Q: A glutamate on a strand of the bacterial ribosome-associated translation inhibitor RaiA sits amid hydrogen bonds from a designed nanobody. What does the rest of this interface look like?

The target is: MIEAITITGIKYDLDDTTKKYVTKKIGRLDRYLPKHARKSVTADVRLKEVNKDHGNKYEAEVVLTVPGGVVEASDSTVNMLAAVDIVEMKLMTQLRKYKQATMPHVGSRGVLSRFKRSYARES

The starting nanobody is: QVQLVESGGGLVQAGGSLRLSCAASGFTISSYNMGWYRQAPGKEREFVAAIGWLSGSTYYADSVKGRFTISRDNAKNTVYLQMNSLKPEDTAVYYCAVGDGVTLTSPSFVDYWGQGTQVTVSS

Co-folded model of the target and the binder:
Amino acid sequence: MIEAITITGIKYDLDDTTKKYVTKKIGRLDRYLPKHARKSVTADVRLKEVNKDHGNKYEAEVVLTVPGGVVEASDSTVNMLAAVDIVEMKLMTQLRKYKQATMPHVGSRGVLSRFKRSYARES
Amino acid sequence: QVQLVESGGGLVQAGGSLRLSCAASGFTISSYNMGWYRQAPGKEREFVAAIGWLSGSTYYADSVKGRFTISRDNAKNTVYLQMNSLKPEDTAVYYCAVGDGVTLTSPSFVDYWGQGTQVTVSS
Repeated sequence: MIEAITITGIKYDLDDTTKKYVTKKIGRLDRYLPKHARKSVTADVRLKEVNKDHGNKYEAEVVLTVPGGVVEASDSTVNMLAAVDIVEMKLMTQLRKYKQATMPHVGSRGVLSRFKRSYARES
Repeated sequence: QVQLVESGGGLVQAGGSLRLSCAASGFTISSYNMGWYRQAPGKEREFVAAIGWLSGSTYYADSVKGRFTISRDNAKNTVYLQMNSLKPEDTAVYYCAVGDGVTLTSPSFVDYWGQGTQVTVSS
């Protein structure tokens, strides 16, 4: 479990239910890190109300600080918890790439399918 | 189709400054990690600088800290490398890099490379 998690509401009323949901979803991401990184990882979570009258009202931004860099994602939806879920999935994908850091292995596949389709064509 | 076009390289005397630009097309840099690498003749391509797409967090190789600054202009879809206090050891081809993972502090995280721009620092 990631122990150092900061959750901030920006024009968004942050209640205990939302805090618990975010802590559980984001806090479990350490399982995708190499062992040496799990104790030093920190998470900065920002939950924002945006586009009050139109479209996707709620934005989740997450910055994970890891040895050697950051892993970052954001998304917005009509539902804050759904935004958190999408961001968690994006971070999981990026953390798997981080764990494989120094050398690609046989079977590494593209995370952005459009981008990876072009790359994998001749590599 | 993804393109990264570097410019701003050239010949400069030691102690001088250059600003490199990397114009991106085929994708929006606001959603991807960007960075700079360099390669001197007979050497492996080495990390220079990287910037996180969301937080704007910056990372530098030890040999360039305090002298080089990476920045981005999302409206122009362009990444910059300001190089101050240049040394003969900074002579290399400089490459713009893009990826969708962790900050680009390892070549393993790079999905696409630019064509490069030559920087030559004379004494």

A: That glutamate is E72, with each chain numbered sequentially rather than by an antibody scheme. The binder's CDR2 loop meets it and its neighbours, while CDR3 pairs with the target's backbone at V70 and reaches a helix carrying K97, Y98 and A101. All structures and effects here come from comparing computer predictions, and none is measured.

Q: What does S55Y do in the binder's CDR2?

A: S55 rests against target V63 and hydrogen-bonds to E72 through both backbone and side chain. With tyrosine, computed binding goes down sharply, so the starting design remains the current lead. The candidate cannot be placed reliably on the target. The ring may be hard to accommodate in this version of the binder, but there are no contacts to confirm that.

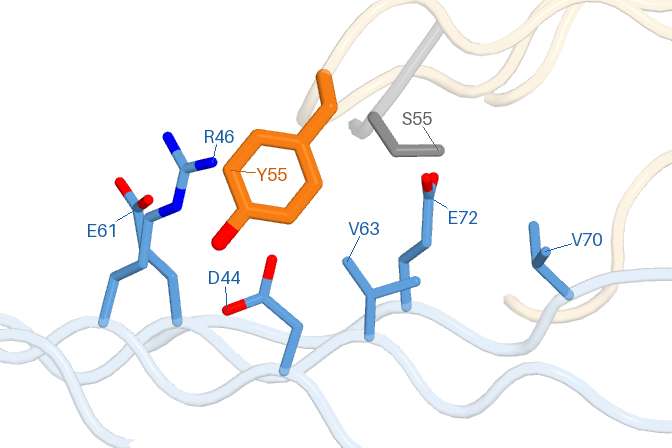
S55Y near target R46, E61, V63 and E72, with the old side chain gray, the new one orange and target residues blue. Each close-up shows one of several predicted models, with close polar atoms joined by dashes; the description keeps to bonds found in a majority of the models.

Q: What about Y59N, further along the loop?

A: The binder's Y59 lies across target G68, G69 and V70. The substitution is expected to help, and this candidate becomes the current lead. N59 only grazes G68, and the binder shifts its position. Losing the ring may let other residues settle better, though the asparagine's own contacts do not explain the gain.

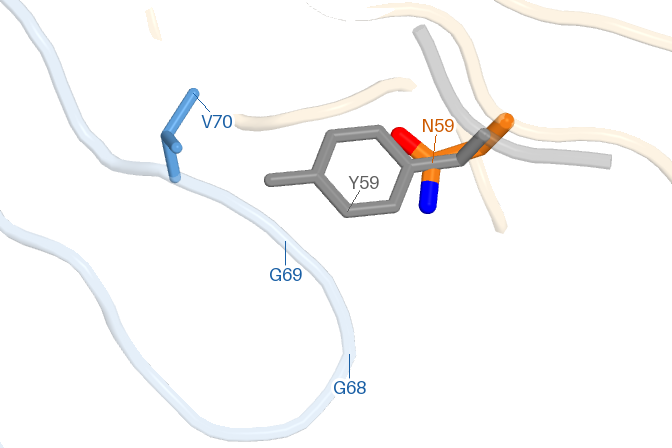
Y59N beside target G68, G69 and V70.

Q: With N59 in place, how does S55V fare?

A: The serine still touches target V63 and bonds to E72. Computed binding goes down, and S55 stays. Valine keeps the V63 contact and the backbone hydrogen bond, but has no hydroxyl to offer E72. The likely cost is a nonpolar group replacing a hydrogen-bond donor beside a carboxylate.

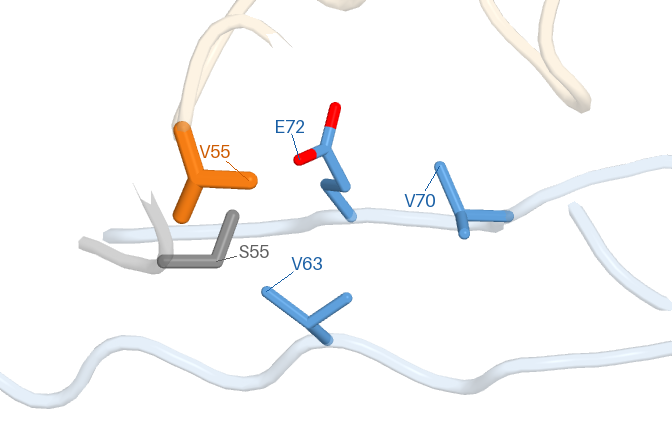
S55V with target V63, V70 and E72.

Q: And exchanging one aromatic for another, with W53Y?

A: In the current lead, W53 covers target E72, A73 and S74. Tyrosine is expected to hurt and is not kept. It touches E72 and bonds to it through the backbone, but leaves A73 and S74. The binder also moves, and its V102 loses contact with target Y98. The smaller ring probably covers too little of the strand.

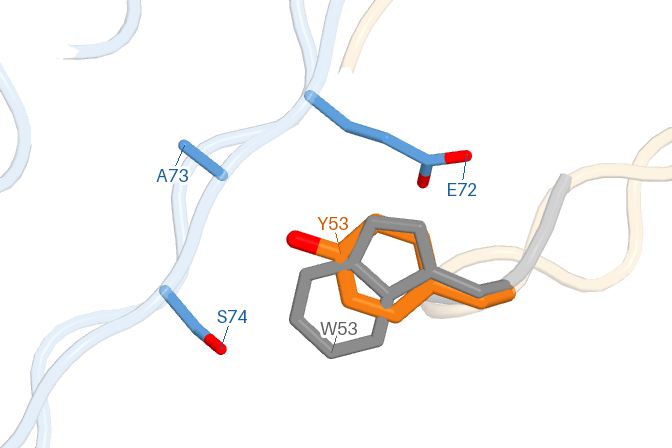
W53Y by target E72, A73 and S74, with the old binder overlaid on the new pose.

Q: What happens in CDR3 with F109D?

A: The binder's F109 sits against K97, Y98 and A101 on the target helix. Computed binding drops steeply, so phenylalanine stays. No dependable arrangement of the complex emerges. A lysine's carbon chain, a tyrosine ring and an alanine make a largely nonpolar surface, which presumably cannot repay the cost of stripping water from aspartate.

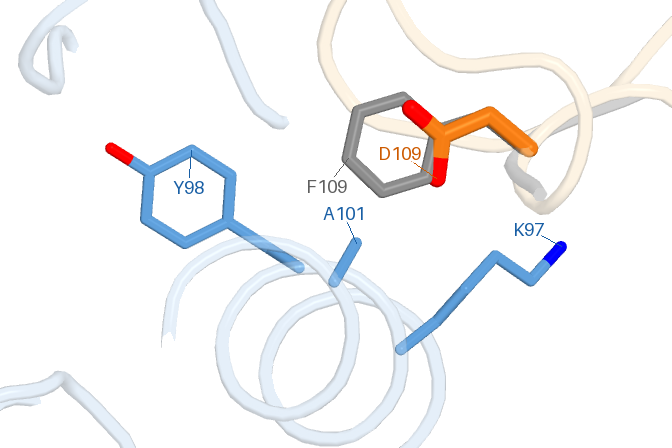
F109D overlaid on the earlier pose, with target K97, Y98 and A101.

Q: Back in CDR2, what does L54G do?

A: L54 nestles among target E61, V63, E72, A73 and S74, and its backbone bonds to E72. Glycine is expected to hurt badly and is set aside. The prediction leaves the binder's placement uncertain. Glycine removes a side chain that spans neighbouring target strands and also makes a loop more flexible, and either could contribute.

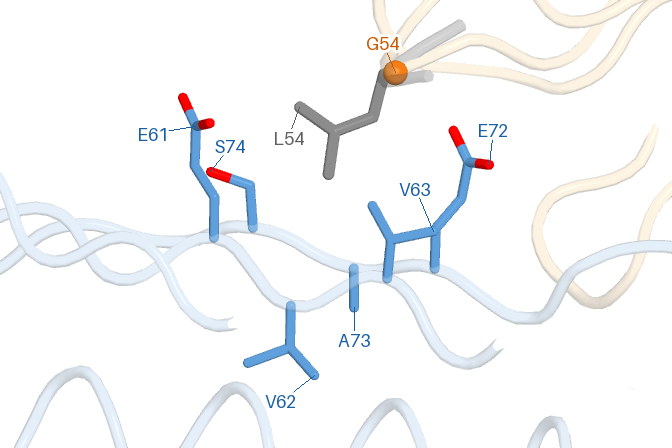
L54G overlaid on the earlier pose, among target E61, V63, E72, A73 and S74.

Q: How about T103V in CDR3?

A: The binder's T103 touches target G69 and pairs backbone to backbone with V70, while its hydroxyl also bonds to the V70 backbone. Computed binding goes down a long way, and threonine is retained. Valine preserves the backbone pairing and leans on V70, but the hydroxyl bond and G69 contact are gone. Since these side chains are nearly the same shape, the missing hydroxyl is the likeliest cause.

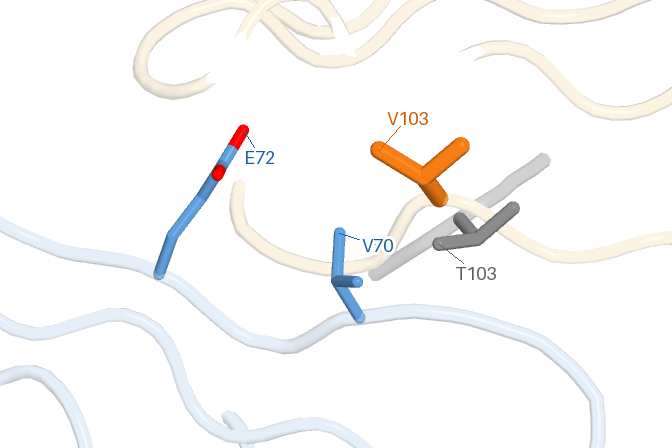
T103V near target V70 and E72, with the old binder overlaid on the new pose.

Q: What if position 109 takes a leucine, F109L?

A: This replaces the ring lying against target K97, Y98 and A101. It is expected to hurt, though less than aspartate, and the current lead stands. Leucine reaches K97 and A101 but not Y98, and the binder's D111 loses its salt bridge to K97. Nonpolar character seems to meet only part of the need here, with the ring's breadth supplying the rest.

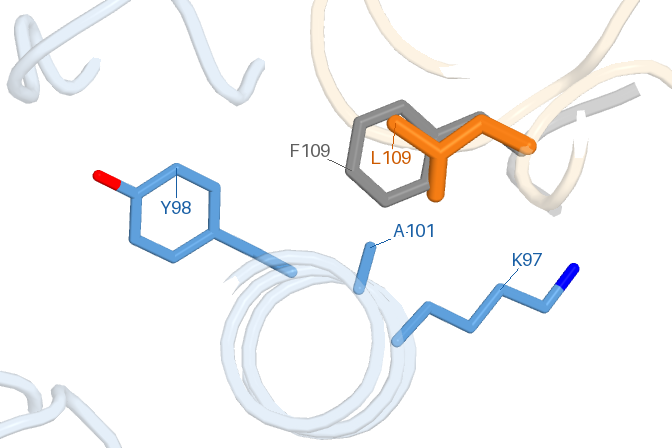
F109L against target K97, Y98 and A101.

Q: What comes of W53R?

A: The tryptophan spans target E72, A73 and S74. With arginine, computed binding goes down, so the substitution is dropped. R53 hydrogen-bonds to S74 and forms no salt bridge with E72. Elsewhere, binder S55 loses its side-chain bond to E72, and D100 and D111 lose their salt bridges to target K97. A positive charge near the glutamate apparently cannot replace a broad, flat ring.

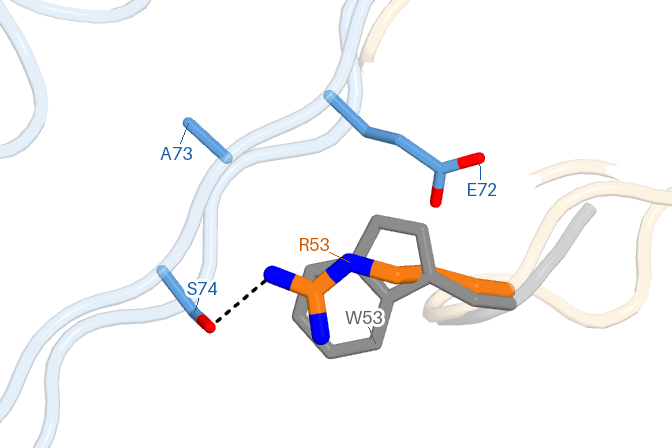
W53R alongside target E72, A73 and S74.

Q: And a neutral polar residue there, W53Q?

A: Again the ring over target E72, A73 and S74 is removed. This is expected to hurt severely, and W53 remains. The candidate has no trustworthy pose to inspect. Taken with tyrosine and arginine, the result suggests that this position relies on tryptophan's large surface.

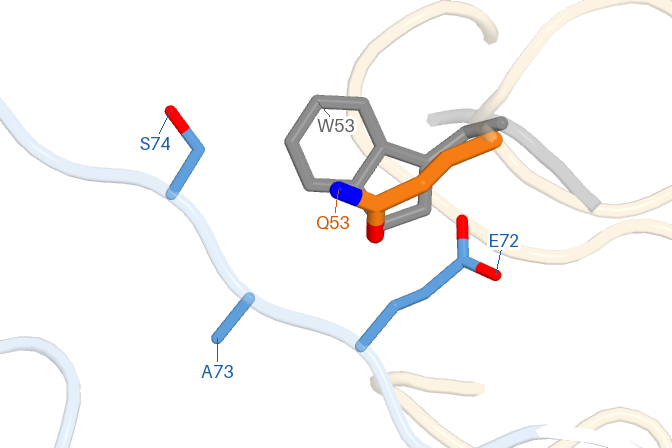
W53Q overlaid on the earlier pose, with target E72, A73 and S74.

Q: What about its neighbour, with G52S?

A: The binder's G52 makes only glancing contact with target E72. Computed binding goes up, making G52S+Y59N the current lead. Serine merely brushes V70 and E72, so direct contacts explain little. It is less flexible than glycine and may steady the loop.

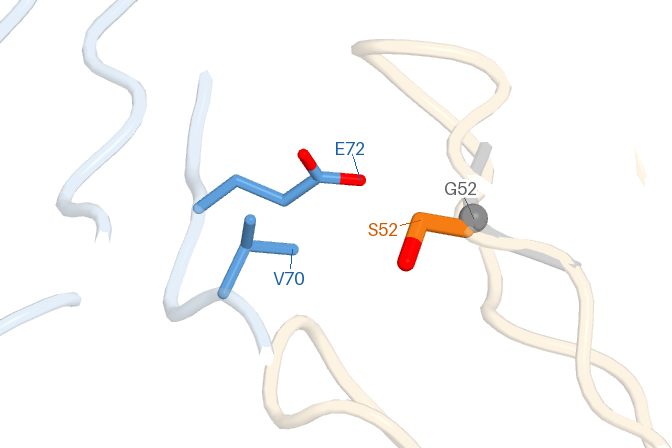
G52S near target V70 and E72, with the old binder overlaid on the new pose.

Q: How does Y112K, at the end of CDR3, compare?

A: The binder's Y112 lightly touches Y119 and A120 near the target's C-terminus. Computed binding is essentially unchanged, and the substitution is not carried forward. Lysine finds no consistent partner, which suggests that this position contributes little to the interface.

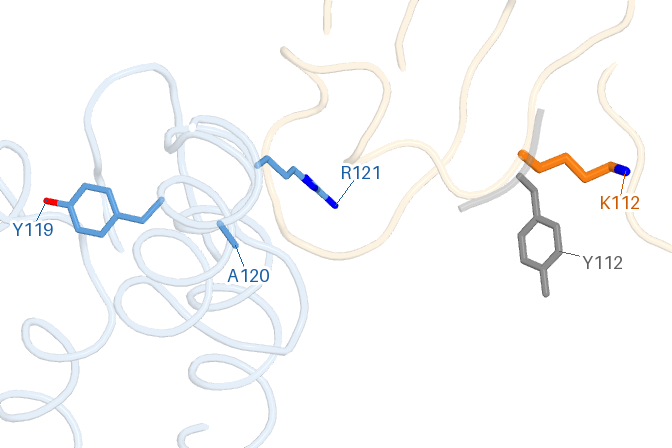
Y112K with target Y119, A120 and R121.

Q: What does L54R do?

A: Leucine contacts target E61, V63, E72, A73 and S74, with its backbone bonded to E72. Arginine sends computed binding far down, so L54 stays. No convincing placement is found. Despite the nearby glutamates, this result and the glycine one suggest that the spot suits a compact nonpolar side chain.

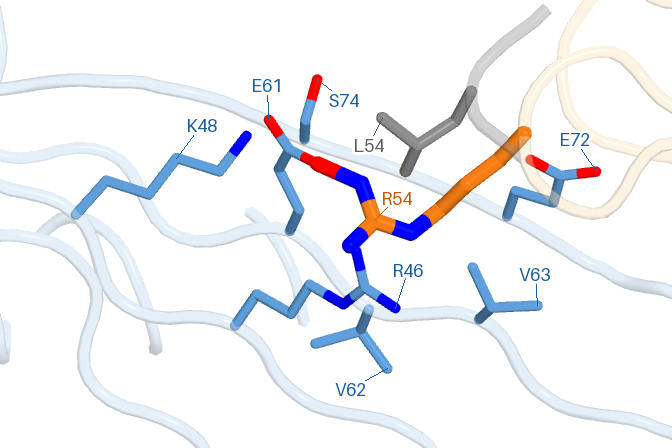
L54R among target R46, K48, E61, V63, E72 and S74.

Q: What happens when S55Y is made on the current lead?

A: As before, S55 touches target V63 and bonds to E72 through backbone and hydroxyl. This time tyrosine is expected to help, and G52S+S55Y+Y59N becomes the current lead. Y55 lies against target R46, E61 and V63, hydrogen-bonds to E61 and keeps the backbone bond to E72.

The binder also shifts. Its S52 gains a hydrogen bond to E72, W53 bonds to the E72 backbone, and V102 reaches target G69. In exchange, W53 leaves target S74, D100 leaves Q94, and G101 loses its backbone pairing with E72. Plausibly S52 takes over the hydroxyl's job at E72, freeing position 55 to reach further. The earlier tyrosine and valine candidates have no serine at 52 to do that.

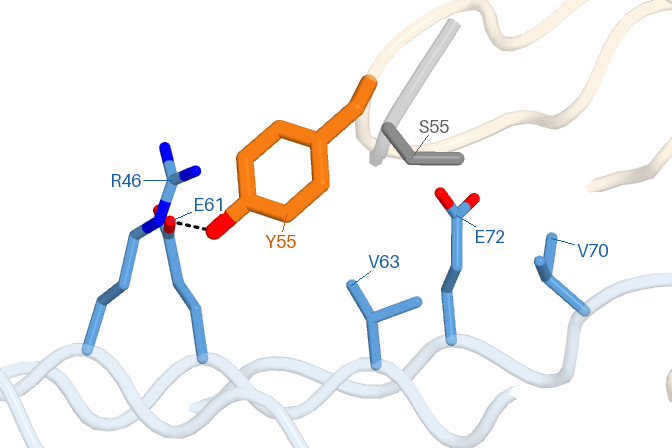
S55Y with target R46, E61, V63, V70 and E72.

Q: And restoring the original residue with N59Y?

A: The binder's N59 now has no stable contact with the target. Computed binding stays about level, so the current lead keeps asparagine. The restored tyrosine rests on target G69, suggesting that the earlier benefit of Y59N depends on its surroundings. This candidate also differs from the first S55Y candidate only by G52S, which points to S52 as what makes Y55 workable.

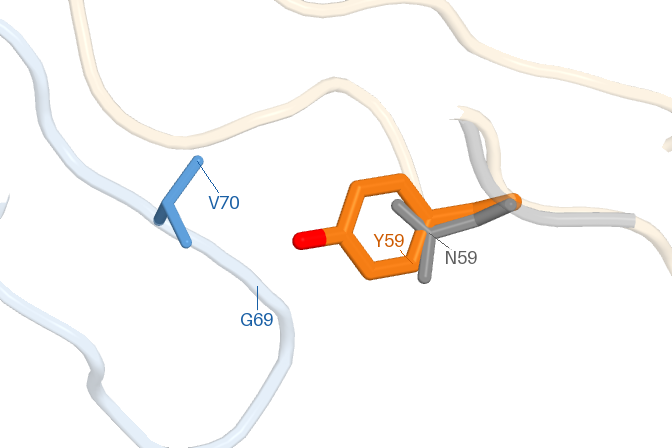
N59Y beside target G69 and V70.

Q: Which design comes out best overall?

A: It is G52S+S55Y+Y59N, with computed binding far above the start and a confidently predicted interface.

Its sequence is: QVQLVESGGGLVQAGGSLRLSCAASGFTISSYNMGWYRQAPGKEREFVAAISWLYGSTNYADSVKGRFTISRDNAKNTVYLQMNSLKPEDTAVYYCAVGDGVTLTSPSFVDYWGQGTQVTVSS

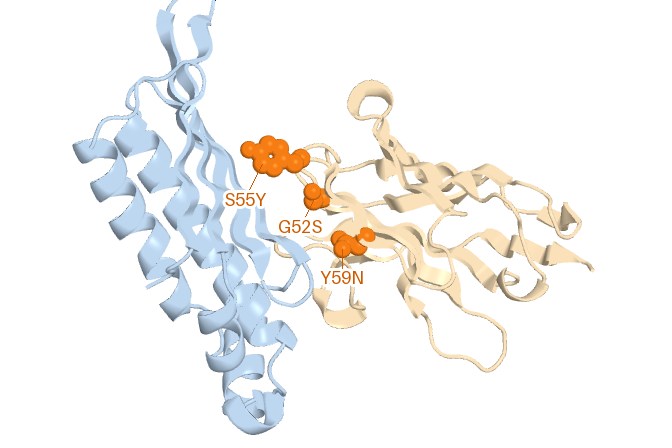
The whole final complex, with the target pale blue, the binder pale orange and the side chains of G52S+S55Y+Y59N as orange spheres.

Q: So what does this target want from a binder?

A: The predictions favor a CDR2 that surrounds target E72 with hydrogen bonds and covers the strands beside it. That means serine at binder position 52, tryptophan at 53, leucine at 54 and, provided S52 is present, tyrosine at 55 reaching target R46, E61 and V63. In CDR3 they favor threonine at 103, whose hydroxyl bonds to the target's V70 backbone, and phenylalanine at 109 against the helix at Y98, A101 and T102. The best design also keeps nonpolar V102 against target V71 and Y98, and acidic D100 and D111 paired with K97, though no substitution tests them.

Binder positions 59 and 112 look tolerant in the later designs. The predictions disfavor shrinking or charging the side chains at 53, 54 and 109, removing the hydroxyl at 103, and replacing S55 without another hydroxyl ready to meet E72.